Substitutions in a minibinder against a DjlA N-terminal domain protein

The target is a co-chaperone DjlA N-terminal domain-containing protein from Pseudomonadota, possibly a single domain of it: MKENRDYLEMSFHSINCFANDGTLDVNELEKILDIAKRDGVVDDNEKRVLSNIIGRLSDKELRGELRRRVDELKAEYDL

The starting design is an 83-residue minibinder: SLNNSLERKRLIERLIRRIVRLIRRARRLAERKAAAAGPGGISKAAIRIMRVVEQSIALVLENLYNIKVLEQVEADLEAALQQ

In silico complex, binder last:
């Protein structure tokens, strides 16, 4: 099902980001969100993946621009 | 034990990178098998492989720092590639 693949692509992309000794920055978060929005409506599977990704961000990563963007997404999608 | 923490972190990162490569290989294999079935055809092998891929992605995301789970994911992906 094509809808199922969007949430899988989001998940796979985030795994790559976390694996590369990295933090997930605002640019990487925007890329993941772009995948979710390709077909317009962000569905429940995509919201669940976003919540999971956001929940794994450390206090160190949740600063400045990333924190503001995460707060916006939480409000927008009720995460 | 800072050195032990760094070695564990490096081990996990290498394991996840191996898993990512296996997922890419499994996706390509499933795509080839689905294409071989032709328009409107069904490949049971492709479906089976993609189910393993989907499960693997979910398990990695939920268990990023669990070496035993990640090792099992790697093994399951390797088995799927031998189909």
């Amino acid at each position: 099902m094509k809808e199922n693949r969007d949430y899988l692509e989001m998940s796979f992309h985030s795994i790559n980001c976390f694996a590369n000794d990295g933090t997930l920055d605002v640019n990487e978060l925007e890329k993941i969100l772009d995948i979710a929005k390709r077909d317009g409506v962000v569905d429940d599977n995509e919201k669940r993946v976003l919540s999971n990704i956001i929940g794994r961000l450390s206090d160190k990563e949740l600063r400045g621009e990333l924190r503001r963007r995460v707060d916006e997404l939480k409000a927008e999608y009720d995460l | 034990s800072l050195n032990n923490s760094l070695e564990r972190k490096r081990l996990i990162e290498r394991l996840i990178r191996r898993i990512v490569r296996l997922i890419r290989r499994a996706r390509r294999l499933a795509e080839r098998k689905a294409a071989a079935a032709g328009p409107g055809g069904i490949s049971k092998a492709a479906i089976r492989i993609m189910r393993v891929v989907e499960q693997s992605i979910a398990l990695v995301l939920e268990n990023l720092y669990n070496i035993k789970v990640l090792e099992q994911v790697e093994a399951d992906l390797e088995a799927a590639l031998q189909q």

The site is mostly helical, with a hydrophobic strip of target L8, F12, I15, F18 and A19 flanked by R5 and R56. The binder's first helix lays I16 on target A19 and gathers V20, I23 and R24 around target F12. Its second helix covers target I15 with I57, V60 and L61. All structures and binding outcomes here are computer predictions, not measurements. Each trial builds on and is compared with the current lead, initially the starting design.

Trial 1, E13D, is computed to be unfavorable. Binder E13, in the first helix, only grazes target A19, and the aspartate variant cannot be placed reliably. So faint a starting contact does little to explain the loss.

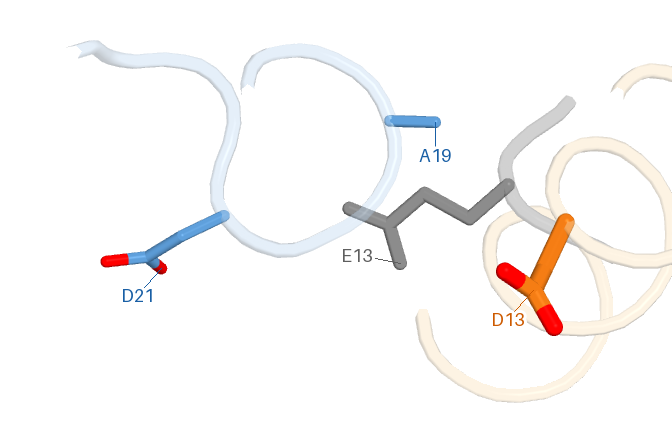
E13D near target A19 and D21, with the old side chain gray, the new one orange and target residues blue. These views use one predicted model apiece and draw its polar contacts as dashes; some don't hold up in repeat predictions, and the text doesn't count them.

Trial 2 makes R17E, also computed to be unfavorable. The arginine just brushes target A19, yet reversing its charge leaves no dependable binding mode. An extra acid may be unwelcome near a stretch that includes target D21.

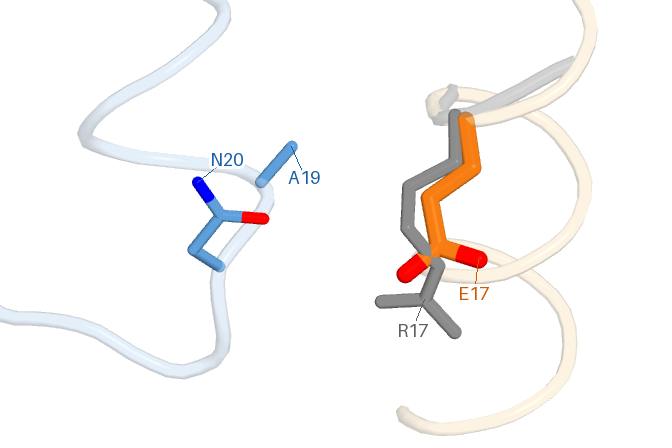
R17E laid onto the earlier design's pose, with target A19 and N20.

For trial 3, E13H, the computed effect is neutral. Histidine rests on target A19 and hydrogen bonds to its backbone, while binder E54 loses its hydrogen bond to target Y7. Gain and loss may cancel, and the substitution is not kept.

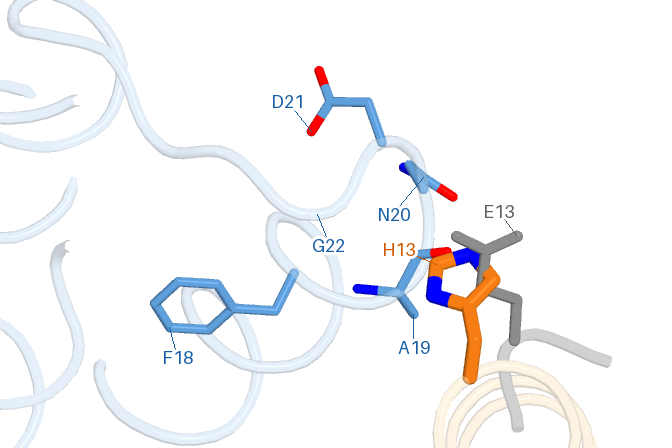
E13H beside target residues F18 through G22.

Trial 4, E13M+E54K, is computed to make little difference and is set aside. Methionine reaches target D21 and G22, and binder I16 picks up target F18. In the second helix, lysine gives up the glutamate's bond to target Y7 and most of its contact with L8, so one substitution could be masking the other.

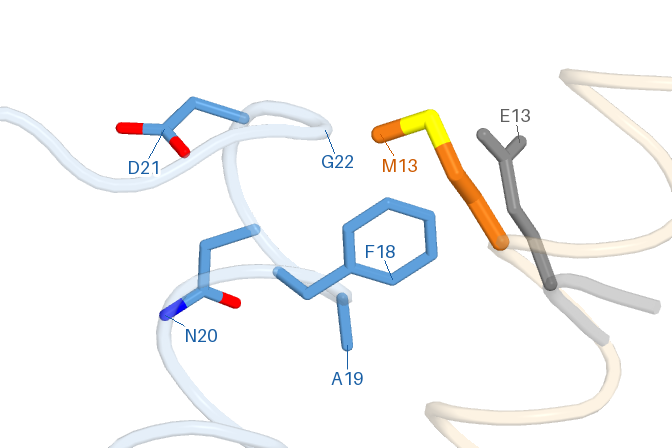
E13M beside target residues F18 through G22.

In trial 5, R27L+E62G+L64K is computed to be unfavorable. Binder R27 had a salt bridge to target E9, though close to the like-charged R5. Binder E62 had a backbone hydrogen bond with target R56, and loop residue L64 lay against target F18. The variant has no reliable placement, and any of the three substitutions could be responsible.

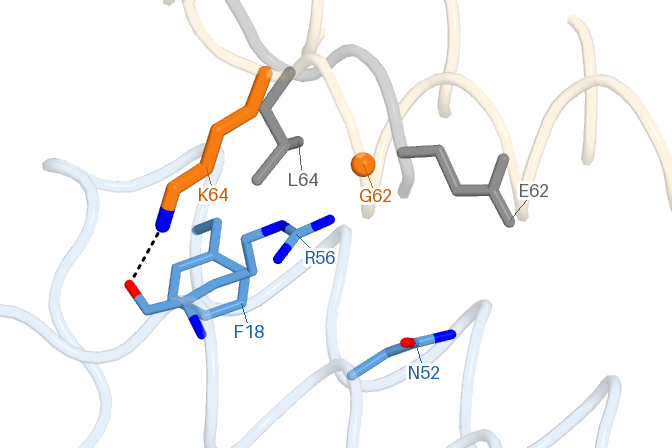
L64K and E62G with target F18, N52 and R56.

Trial 6 tries I16K, and the computed result is unfavorable. Isoleucine covered target A19, whereas the lysine variant finds no convincing fit. A charged group is probably a poor partner for that small nonpolar surface.

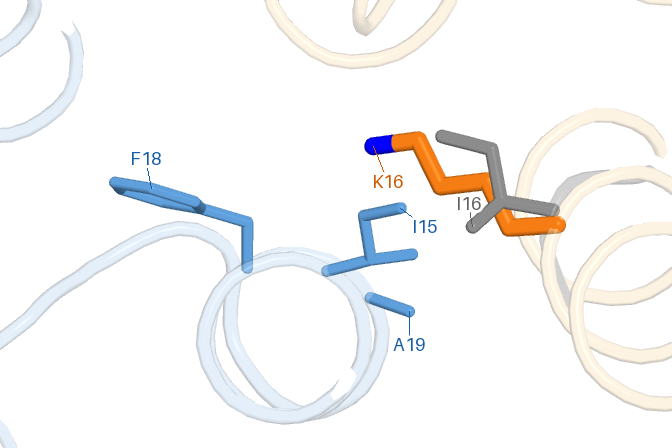
I16K with target I15, F18 and A19.

Trial 7, E31A+E54D+E62D, is computed to be unfavorable. Binder E31 had no persistent target contact, while E54 and E62 bonded to target Y7 and R56, respectively. Shortening the two acids may disturb those bonds, but the new complex is too uncertain to tell, and the three effects cannot be separated.

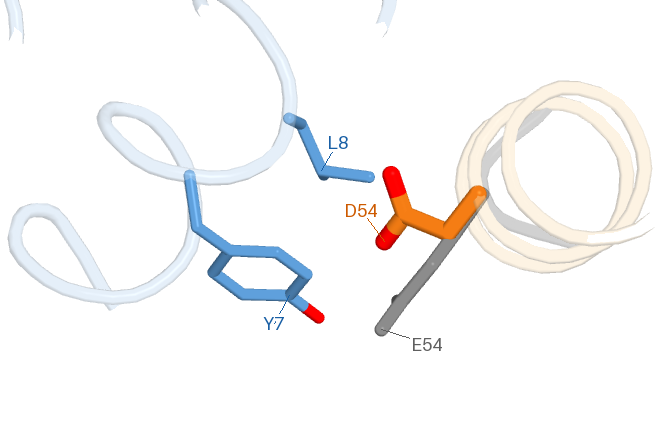
E54D laid onto the earlier design's pose, with target Y7 and L8.

Trial 8, L61D, is computed to be favorable and becomes the current lead. Leucine sat against target I15 and N52, with a backbone hydrogen bond to R56. Aspartate instead hydrogen bonds to target S11 and forms a salt bridge with R56, suggesting that this polar edge suits something smaller and less greasy than leucine. Elsewhere, binder I16 and Y65 gain contact with target F18, and binder E54 trades its bond to target Y7 for a salt bridge with R5.

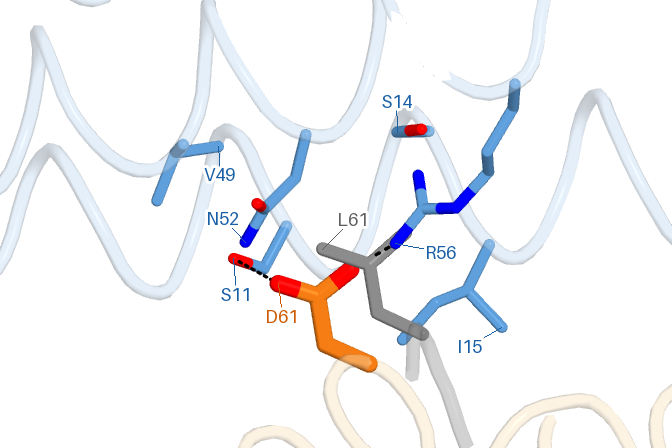
L61D among target S11, I15, N52 and R56.

Trial 9 pairs E13R+E54D, a combination computed to be favorable, and both are carried forward. Arginine settles against target F18 and A19, which the glutamate only skimmed. Binder D54 keeps the contacts with target R5 and L8, and binder R27 now leans on target F12. The larger change in contacts is at position 13, but neither substitution is tested alone.

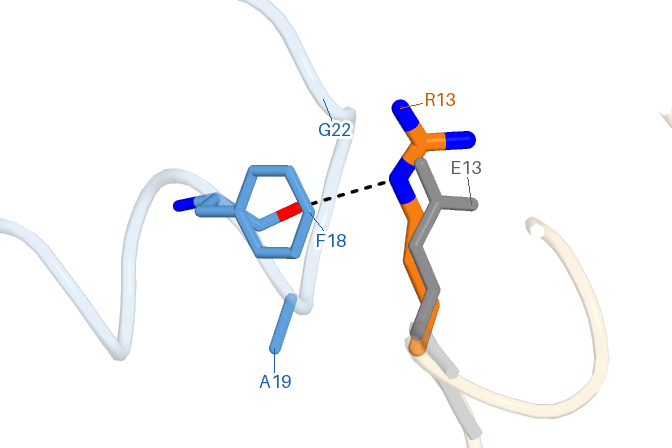
E13R with target F18, A19 and G22.

With V20W, trial 10 is computed to be strongly unfavorable. Valine fits against target F12 and N16 in the middle of the interface, and the tryptophan variant cannot be docked with confidence. There is probably no room for so large a ring.

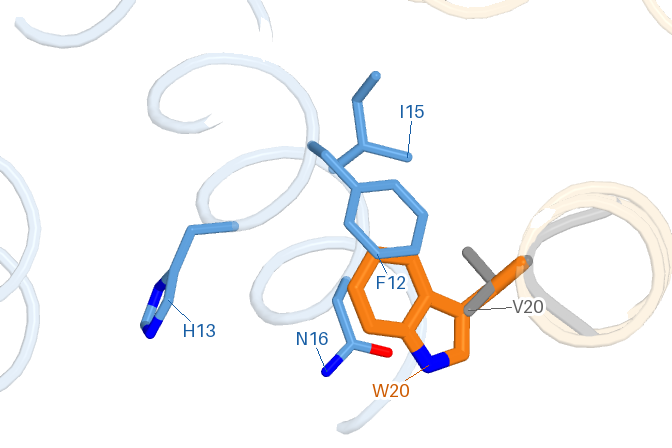
V20W laid onto the earlier design's pose, with target F12, H13, I15 and N16.

Trial 11, R24P+D61G, is computed to be about neutral, so the current lead stands. Proline loses most of the arginine's contact with target F12, and glycine replaces the aspartate's interactions with just a backbone bond to target R56. Binder R27 also leaves F12, while binder R13 exchanges contact with target A19 for a bond to the N20 backbone. Such tolerance is surprising for two residues that usually weaken helices. Perhaps removing leucine at 61 mattered as much as adding the acid.

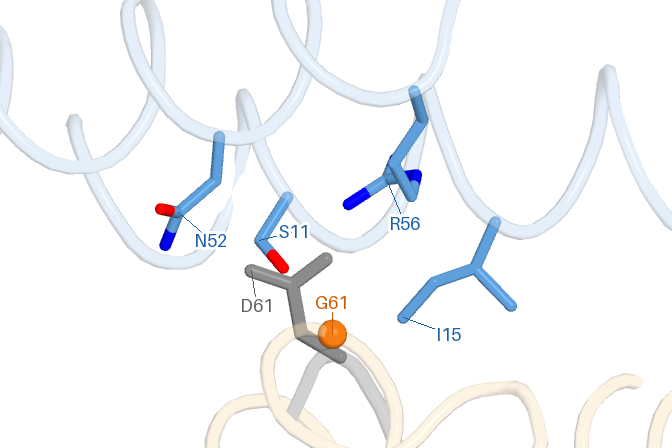
D61G with target S11, I15, N52 and R56.

In trial 12, I16L is computed to be strongly favorable and joins the current lead. Isoleucine touched target F18 and A19, and leucine keeps only A19. Binder R13 moves from those two residues to target D21 and G22 and bonds to the N20 backbone, while binder Y65 leaves F18. Leucine's greater helix propensity or different branching may help, though the contacts alone do not explain so large a gain.

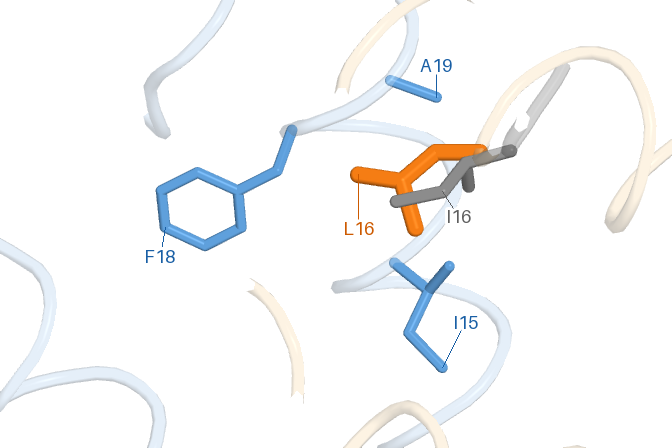
I16L with target I15, F18 and A19.

The computed outcome of trial 13, R13Y+V20H+Y65W, is strongly unfavorable. It removes the arginine lying along target N20 to G22, puts a polar ring where valine met target F12 and N16, and enlarges a loop residue that hardly reached target R56. No trustworthy complex results. Crowding at position 20 would agree with V20W, but is not isolated here.

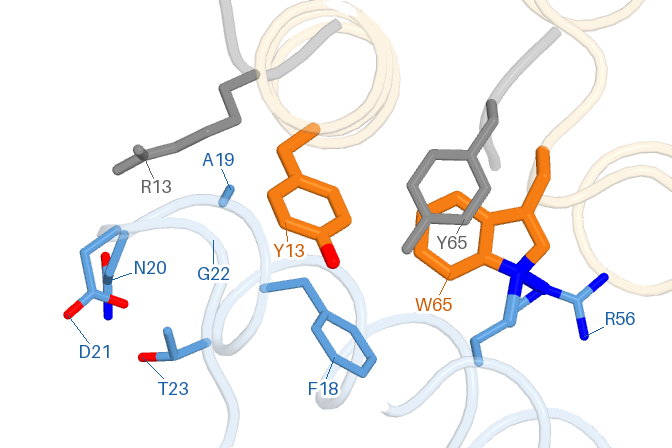
R13Y and Y65W with target F18 through T23 and R56.

Trial 14, D54A, is computed to be unfavorable. Aspartate paired with target R5 and rested on L8, and alanine scarcely reaches either. The lost salt bridge is a plausible cause, since the tolerated E13M+E54K was made in a design that lacked it.

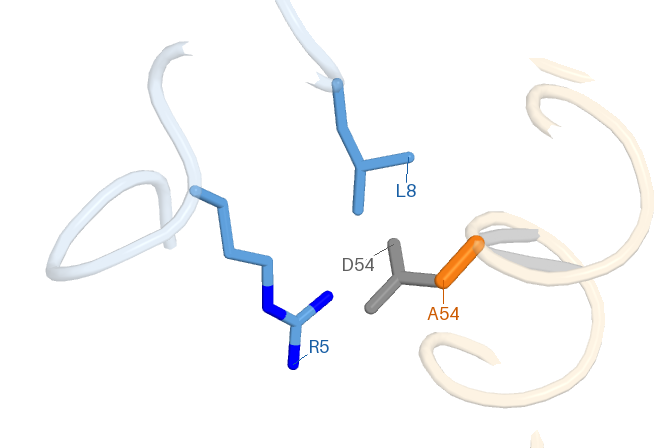
D54A with target R5 and L8.

Trial 15 makes R24E+E62D+L64F, which is computed to be favorable, and all three are kept. Position 24 is only marginally in touch with target F12 before and after. At 62, the glutamate had a salt bridge to target R48 and a hydrogen bond to N52, and aspartate retains only the bridge. Binder D61 gains a backbone bond with N52. Phenylalanine meets target F18 and R56 as leucine did, and its ring may suit those aromatic and cationic neighbors better, although the credit belongs to the set.

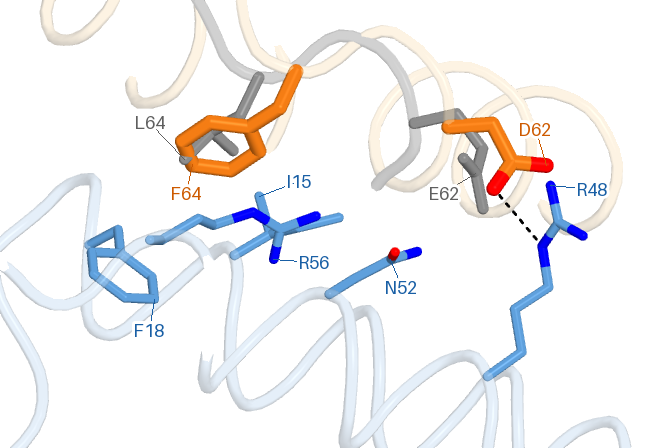
L64F and E62D with target F18, R48, N52 and R56.

Trial 16, L16F, is computed to be strongly unfavorable. Where leucine contacted only target A19, phenylalanine spreads over I15, F18 and A19. Binder Y65 gains contact with target R56, but binder D61 loses its backbone bond with target N52. The ring may push the binder out of its preferred seating even as it touches more surface.

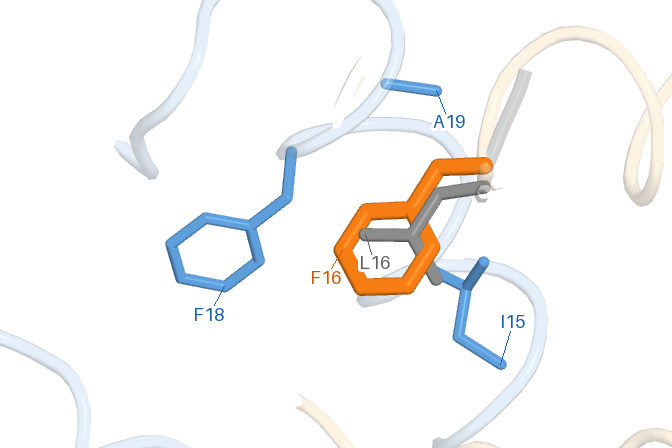
L16F with target I15, F18 and A19.

The best design overall comes from trial 15, carries E13R+I16L+R24E+E54D+L61D+E62D+L64F, and is predicted to bind far better than the start: SLNNSLERKRLIRRLLRRIVRLIERARRLAERKAAAAGPGGISKAAIRIMRVVDQSIALVDDNFYNIKVLEQVEADLEAALQQ

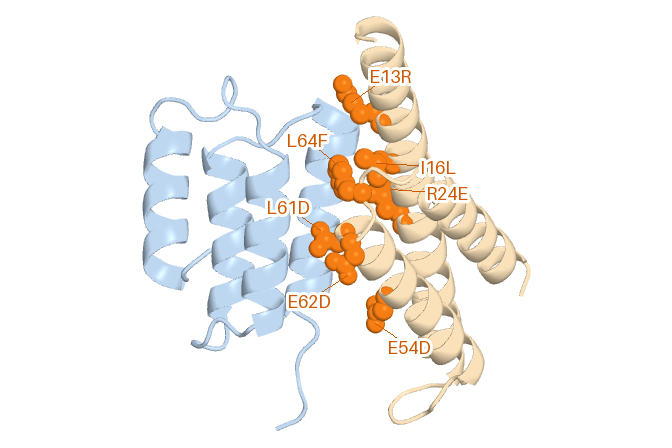
The whole final complex, with the target pale blue, the binder pale orange and side chains that differ from the start as orange spheres.

For this target, the predictions favor a center of modestly sized aliphatic side chains: binder L16 on target A19, and binder V20, I23, I57 and V60 over target L8, F12 and I15. Around it they favor short acids facing the target's arginines, with D54 at R5, D62 at R48 and D61 at R56, although glycine at 61 is tolerated alongside R24P. Binder R13 at the target N20 backbone and binder F64 on target F18 and R56 complete the rim, each supported only in combination. Binder R17, which ends up bonded to the target A19 backbone, is worth retaining, while position 24 appears permissive. The predictions argue against lysine or phenylalanine at 16, bulky rings at 20, aspartate at 13, glutamate at 17, leucine at 61, and trimming D54 to alanine.